Mutating a nanobody against a CarD C-terminal domain-containing protein

The target was a CarD C-terminal domain-containing protein from Gammaproteobacteria.

Target sequence: MSAKEAREIINHLKKWQGKLSGKWKVRATANQATIDKGDPFGYAELVKGLSVMQEQITLSATDRKHLNHGIEFLCEELADALGKTHDRVRQIIDKATASQPTVA

Starting nanobody, numbered sequentially along the chain: EVQLVESGGGLVQPGRSLTLSCAASGFPISTAEVGWYRQAPGKQRELVAAIQDGDIKYADSVKGRFTISRDNAKNSIYLQMNSLRPEDTALYYCAIIEYRYGGGLVSMLRAYWGQGTQVTVSS

Predicted starting complex, target first:
């Protein structure tokens, strides 16, 4: 992907506030379909949604597997596109998913 | 107001059993996901067992030893812990996860947590 697309994906991680399904099987099926499609924006939504959910509850083994896979995918794609190390990109992803704008 | 009160923790020897109870008030547990979680010192909180719409999940480390159940009439959630090991030592929390239904979607609305009950398994 291009450096421009990589920056757009990072911005999407920061700003996306959609909700994943609360139902175990529905969420697992949808997240697996996202992985199978290979769309980086879909991966960003998956990673953001599970990271936010992890702040409220402990993720299941399946959810953790999907989250780890999404993080690995984004690390590889963003590191290549931005010319950065995996460790540096991982820090960028962690910051982007932990940053939530204050709303009035 | 929603309150969750855990009880039944204590100090026990390895191989023994305990039953944890969680009394819920202010929220009917029959309409929610319910579960038991635990946190050992220096570790992250982890799922032990949960019930969602009649489906039950267990952490691999407790399968065959622990059994979750609920009593909707008493609005209570239970965890039967058999064959306890030192690795089961933790602060055990019950949780209720409320869902929002809308437009054919089900999303998590909020989680309620108890204060926890300590289980210590030591020789």
């Amino acid at each position: 992907m291009s450096a421009k697309e990589a920056r757009e994906i990072i911005n999407h991680l920061k700003k996306w506030q959609g909700k994943l399904s609360g139902k175990w099987k529905v969420r697992a099926t949808a997240n697996q379909a996202t992985i199978d499609k290979g769309d980086p924006f879909g991966y960003a939504e998956l990673v953001k949604g599970l990271s936010v959910m992890q702040e409220q509850i402990t993720l299941s083994a399946t959810d953790r597997k999907h989250l780890n896979h999404g993080i690995e995918f984004l690390c590889e794609e963003l590191a290549d596109a931005l010319g950065k190390t995996h460790d540096r990109v991982r820090q960028i992803i962690d910051k982007a998913t932990a940053s939530q704008p204050t709303v009035a | 107001e929603v309150q969750l009160v855990e009880s039944g923790g204590g100090l026990v020897q390895p191989g023994r059993s305990l039953t944890l109870s969680c009394a819920a008030s202010g929220f009917p547990i029959s309409t929610a996901e319910v579960g038991w979680y635990r946190q050992a010192p220096g570790k992250q909180r982890e799922l032990v067992a949960a019930i969602q719409d009649g489906d039950i999940k267990y952490a691999d480390s407790v399968k065959g030893r622990f059994t979750i159940s609920r009593d909707n009439a008493k609005n209570s959630i239970y965890l039967q812990m058999n064959s306890l090991r030192p690795e089961d030592t933790a602060l055990y929390y019950c949780a209720i996860i409320e869902y929002r239904y809308g437009g054919g979607l089900v999303s998590m609305l909020r989680a309620y947590w108890g204060q926890g009950t300590q289980v210590t398994v030591s020789s």

All structures and effects described here were computed, not measured by experiment.

The first design combined p.Ala50Val and p.Ile56Leu in the nanobody's CDR2 loop. Ala50 rested against Trp24, on a target helix, while Ile56 only grazed it. Introducing the pair was predicted to lower binding, so the starting nanobody remained the current lead. No reliable bound structure emerged. Valine may have crowded the tryptophan, but neither mutation was tried alone.

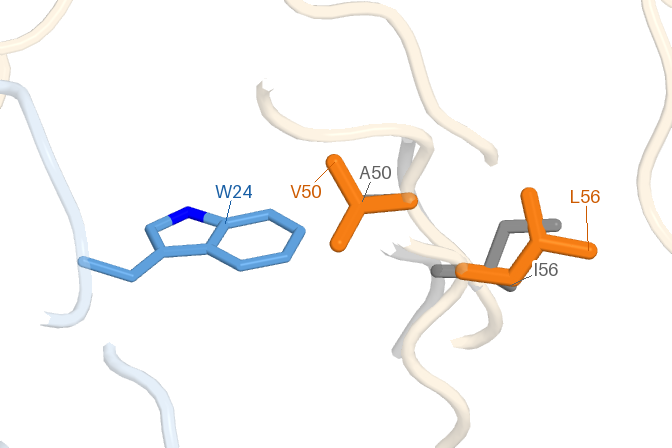
Mutations p.Ala50Val and p.Ile56Leu overlaid on the earlier pose near target Trp24, with old side chains gray, new ones orange and target residues blue. The close-ups each come from a single predicted structure, whose polar contacts are dashed; some don't hold up in repeat predictions, and the text doesn't count them.

Also in CDR2, p.Asp53Arg replaced an aspartate that formed a salt bridge with target Lys23. The variant was computed to be affinity-lowering, and its position on the target was uncertain. Reversing the charge probably turned attraction to the lysine into repulsion.

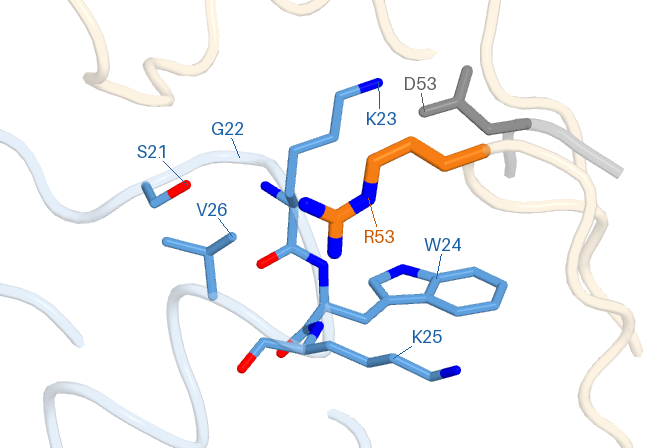
Mutation p.Asp53Arg overlaid near target Lys23, Trp24 and Lys25.

In CDR3, p.Tyr101Glu changed a tyrosine that brushed target Lys23. With this mutation, binding was expected to strengthen, and the design became the current lead. Glu101 made only faint contact with target Lys19. An acid may suit this lysine-rich loop, though the contacts alone did not explain the gain.

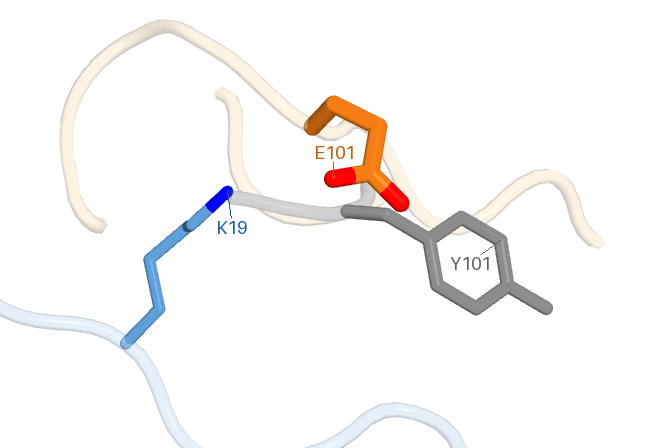
Mutation p.Tyr101Glu near target Lys19, with the old binder overlaid on the new pose.

Next, p.Glu33Asp shortened a CDR1 residue that lay against target Trp24 and hydrogen-bonded to it. Introducing it lowered predicted binding sharply and left no convincing model of the complex. Aspartate keeps the charge but is one carbon shorter, suggesting that reach mattered here.

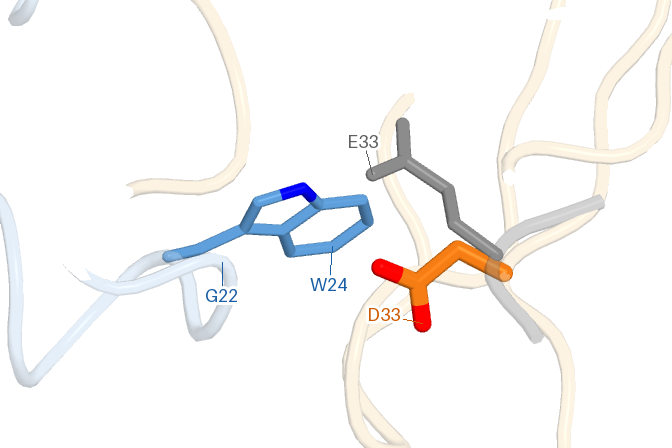
Mutation p.Glu33Asp overlaid near target Gly22 and Trp24.

The mutation p.Tyr99Trp enlarged a CDR3 ring that touched target Gly22. This variant was modelled as affinity-enhancing and became the current lead. Trp99 kept that contact and also reached target Met53 and Ile57, while the nanobody's framework Tyr37 met target Thr58. The larger ring appeared to bridge the glycine's loop and a neighbouring hydrophobic patch.

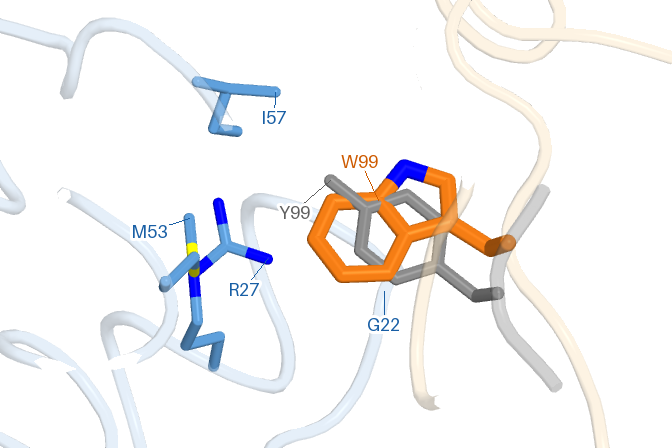
Mutation p.Tyr99Trp among target Gly22, Arg27, Met53 and Ile57.

Another CDR3 design paired p.Gly102Asp with p.Leu105Phe. Gly102 skimmed target Lys19. Leu105 nestled among target residues Trp16 through Lys19, Lys48, Gly49 and Val52, its backbone hydrogen-bonded to that of Gln17. When both were applied, modelled binding weakened greatly, with no dependable placement. Phenylalanine may have been too bulky, or the loop may have needed glycine's flexibility; the two effects could not be separated.

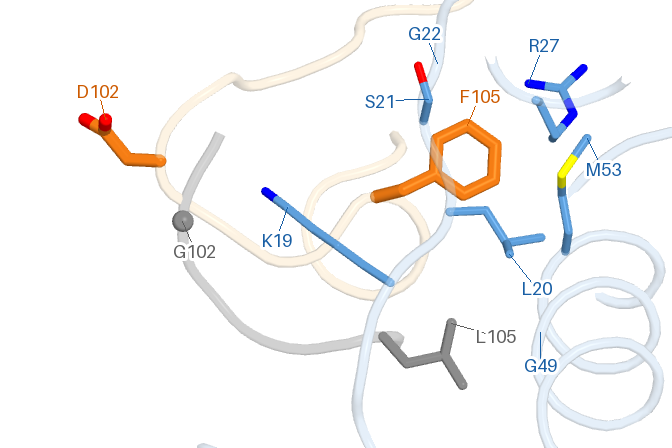
Mutations p.Gly102Asp and p.Leu105Phe overlaid near target Lys19, Leu20, Gly49 and Met53.

Further along CDR3, p.Met108Glu altered a methionine lying against target Lys19 and Met53. Introducing it was predicted to reduce binding. Glu108 held no stable contact, the nanobody's Arg100 lost a backbone hydrogen bond to target Lys19, and its Leu105 left target Trp16 and Gly18. Despite the nearby lysine, this spot seemed to need nonpolar packing more than a negative charge.

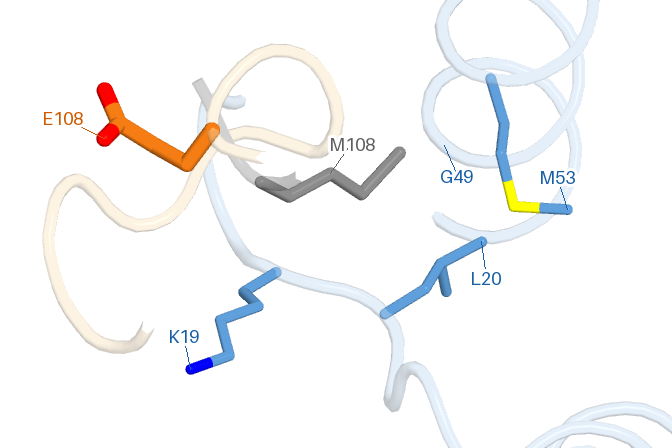
Mutation p.Met108Glu beside target Lys19, Leu20 and Met53.

With p.Trp99Met, a flexible chain replaced the nanobody ring that spanned target Gly22, Met53 and Ile57. The variant was computed to be strongly affinity-lowering and could not be placed with confidence. Hydrophobicity alone was apparently insufficient without a broad, rigid aromatic face.

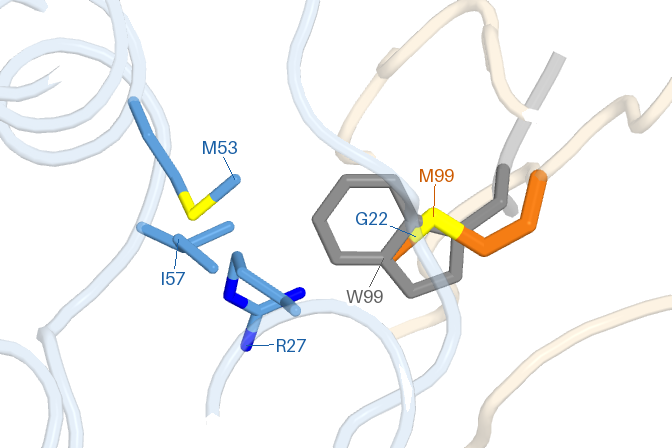
Mutation p.Trp99Met beside target Gly22, Met53 and Ile57.

The next design joined p.Val106Thr and p.Leu109Ala in CDR3. Val106 touched target Pro101 and made a backbone hydrogen bond to target Gln56, while Leu109 leaned on target Gln56 and Ile57. With both applied, binding was expected to strengthen, and this became the current lead.

Thr106 kept its bond and now touched target Ser99. New backbone hydrogen bonds linked the nanobody's Ala109 and Leu105 to target Gln56, and its Glu101 and Gly103 to target Lys19. In exchange, its Glu33 lost the hydrogen bond to target Trp24, and Leu105 lost contact with target Trp16 and Gly18. Less bulk or more polarity may have let the loop resettle, but the credit belonged to the pair.

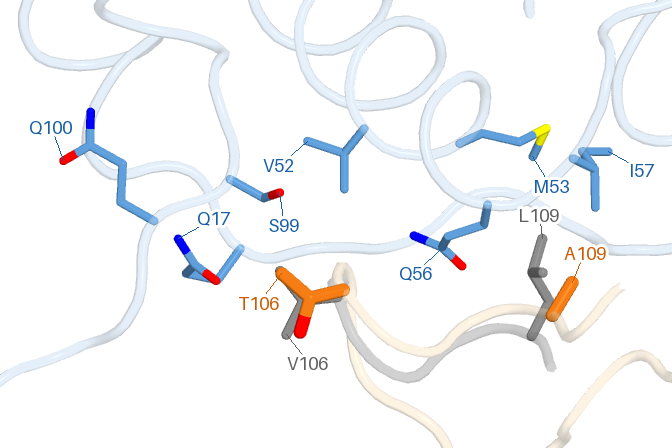
Mutations p.Val106Thr and p.Leu109Ala near target Gln56, Ile57 and Ser99.

Back in CDR2, p.Lys57Thr replaced a lysine resting on target Trp24. Introducing it cut predicted binding steeply, and no trustworthy complex was obtained. Lysine's long hydrocarbon stem can lie along an aromatic ring, which short, branched, polar threonine probably could not do.

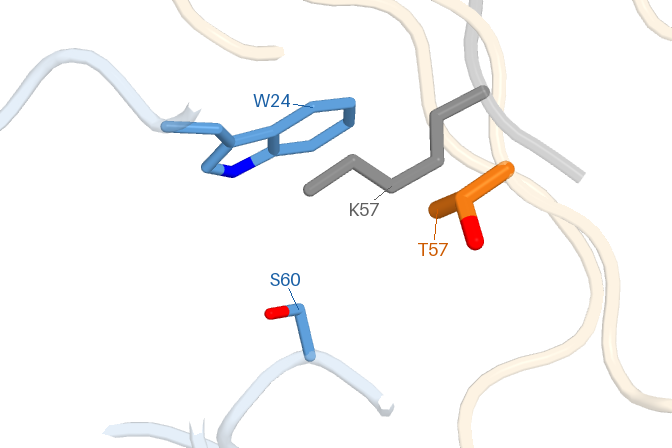
Mutation p.Lys57Thr near target Trp24 and Ser60.

The mutation p.Leu105Tyr changed the CDR3 leucine that now contacted target Gln17, Lys48 and Val52. The variant was modelled as affinity-lowering. Tyr105 retained Gln17, Val52 and the backbone hydrogen bond to target Gln56, but lost Lys48. A flat ring seemed to fit this space between loop and helix less well than leucine.

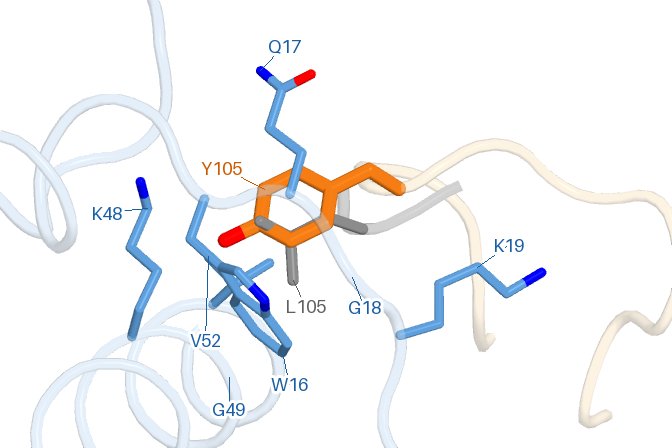
Mutation p.Leu105Tyr among target Gln17, Lys48 and Val52.

Then p.Lys57Val revisited the nanobody lysine that lay on target Trp24. When it was applied, computed binding weakened. Val57 still touched the ring and the nanobody's Leu105 regained target Trp16, but its Thr106 lost the backbone hydrogen bond to target Gln56. As with threonine, a short, branched side chain seemed a poor substitute, although valine's nonpolar character may have softened the loss.

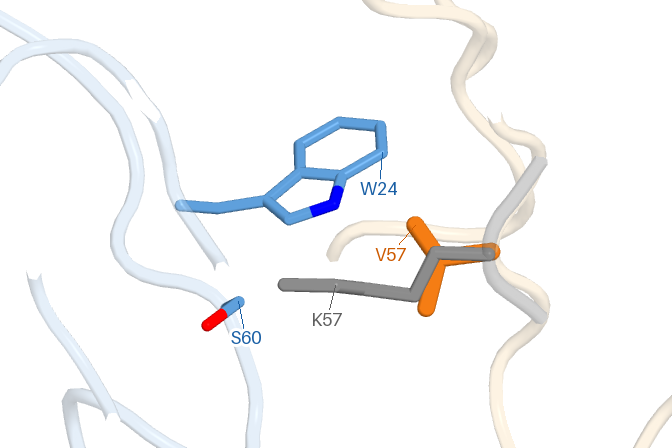
Mutation p.Lys57Val near target Trp24 and Ser60.

In CDR3, p.Met108Gly removed the side chain of a residue that contacted target Lys19, Leu20 and Met53 and made a backbone hydrogen bond to target Gln56. Introducing it was predicted to lower binding. Gly108 scarcely reached Gln56, and the nanobody's Glu101 and Gly103 lost their backbone bonds to Lys19. Methionine probably anchored the surrounding loop as well as filling its own site.

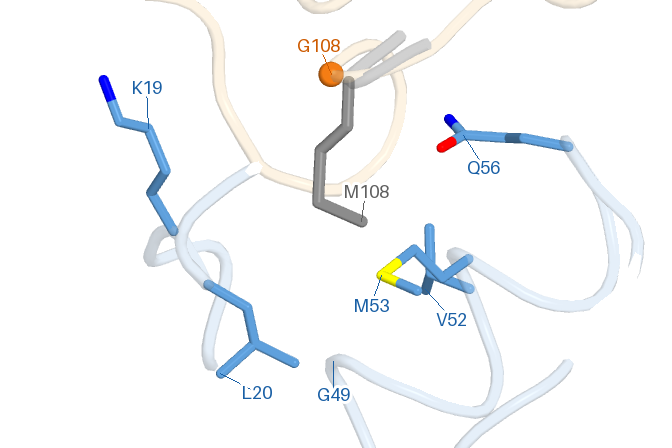
Mutation p.Met108Gly beside target Lys19, Leu20, Met53 and Gln56.

In CDR1, p.Pro28Ile changed a proline with no lasting target contact. The variant was computed to be affinity-lowering. Ile28 also stayed off the target, while the nanobody's Leu105 gained contact with target Trp16. These contacts did not explain the result.

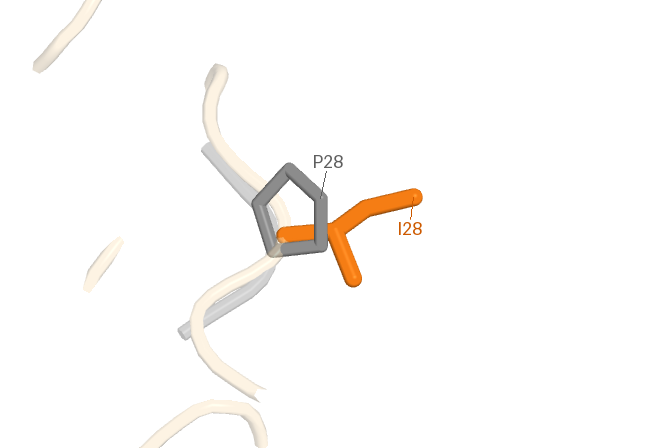
Mutation p.Pro28Ile, with no target residue close enough to draw.

The mutation p.Met108Val put a branched hydrophobic residue where the nanobody's methionine met target Lys19, Leu20 and Met53. With it, binding was expected to weaken severely, and no clear binding arrangement was found. Valine lacks methionine's reach, and branching beside the backbone may also have distorted the loop in a way that glycine and glutamate did not.

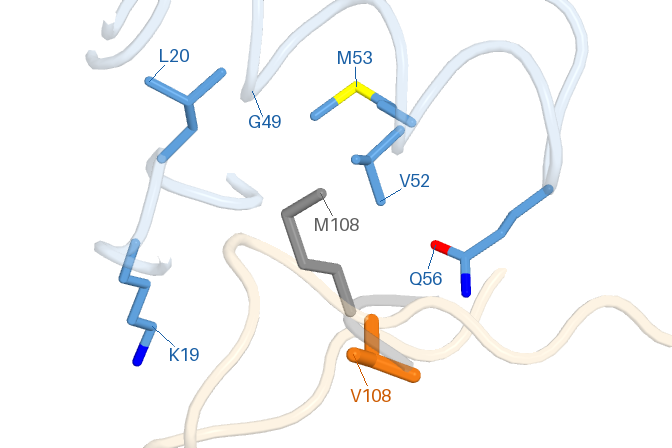
Mutation p.Met108Val beside target Lys19, Leu20 and Met53.

Next, p.Trp99Tyr restored the nanobody's original residue where tryptophan touched target Gly22, Met53 and Ile57. Introducing it lowered modelled binding. Tyr99 kept only Gly22, and backbone hydrogen bonds disappeared between the nanobody's Gly103 and target Lys19, and between its Met108 and target Gln56. The larger ring apparently helped seat the rest of CDR3.

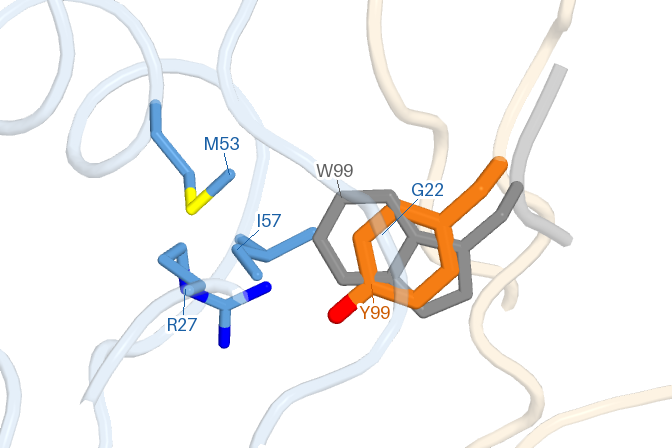
Mutation p.Trp99Tyr among target Gly22, Met53 and Ile57.

With p.Lys57Met, an uncharged chain of similar length replaced the CDR2 lysine against target Trp24. The variant was predicted to be affinity-enhancing and became the current lead. Met57 stayed on the ring, and the nanobody's Leu105 regained target Gly18. Together with threonine and valine, this suggested that the position needed a long, unbranched chain and could do without the charge.

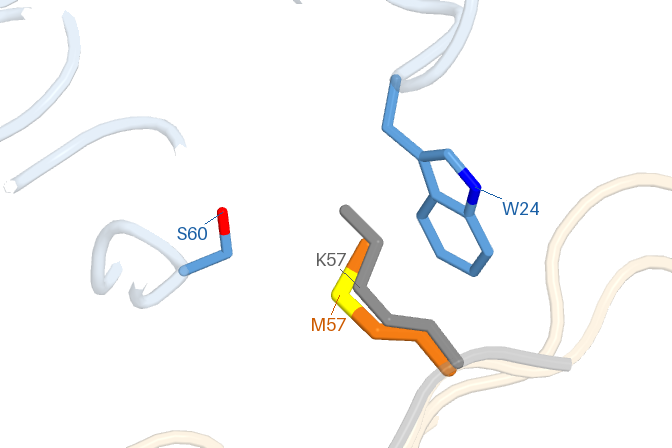
Mutation p.Lys57Met near target Trp24 and Ser60.

Nearby, p.Asp55Tyr replaced a CDR2 aspartate that touched target Trp24 and Lys25 and formed a salt bridge with the latter. When it was applied, predicted binding weakened. Tyr55 touched both residues but lost the bridge. The nanobody's Gln52 gained a hydrogen bond to Trp24 and its Asp53 settled against target Lys23, but its Glu33 and Ala50 came away from Trp24. The gains apparently could not offset the missing charge pair and packing.

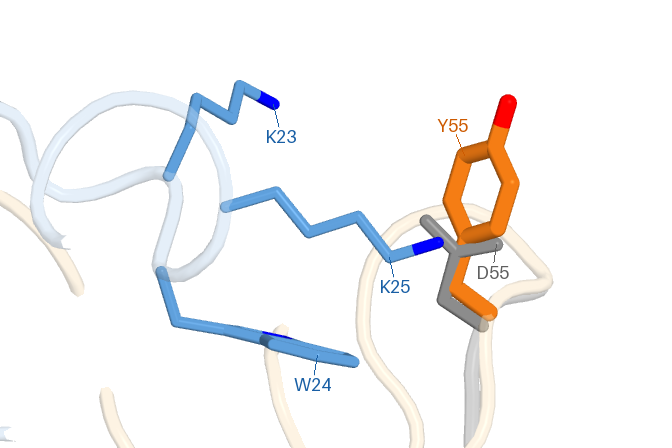
Mutation p.Asp55Tyr beside target Lys23, Trp24 and Lys25.

The best design carried p.Lys57Met, p.Tyr99Trp, p.Tyr101Glu, p.Val106Thr and p.Leu109Ala. It was predicted to bind far better than the starting nanobody, with a confidently modelled interface.

Final sequence: EVQLVESGGGLVQPGRSLTLSCAASGFPISTAEVGWYRQAPGKQRELVAAIQDGDIMYADSVKGRFTISRDNAKNSIYLQMNSLRPEDTALYYCAIIEWREGGGLTSMARAYWGQGTQVTVSS

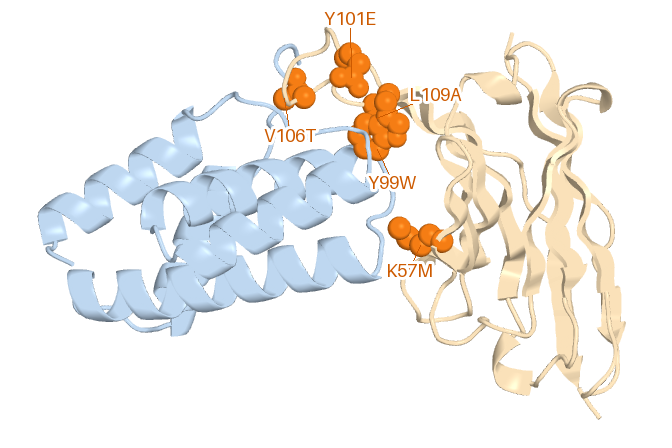
The whole final complex, with the target pale blue, the binder pale orange and side chains that differ from the start as orange spheres.

Against this target, the predictions favored a binder that surrounded target Trp24 with Glu33, Ala50, Gln52, Asp55 and a long, unbranched, nonpolar Met57. Acids at binder positions 53 and 55 paired with target Lys23 and Lys25. In CDR3, they favored a large aromatic Trp99 reaching target Met53 and Ile57, an aliphatic Leu105 against target Lys48 and Val52, and a flexible Met108 against target Lys19, Leu20 and Met53. They also favored the binder's Glu101 and its Thr106 and Ala109 pair, in a loop held by backbone hydrogen bonds to target Lys19 and Gln56.

The same predictions argued against replacing the binder's acids with arginine at position 53 or tyrosine at 55, shortening Glu33, shrinking Trp99, or putting a ring at 105. They also disfavored short, branched side chains at 57 and 108, glycine or an acid at 108, and isoleucine in place of Pro28, even though that residue lay outside the interface.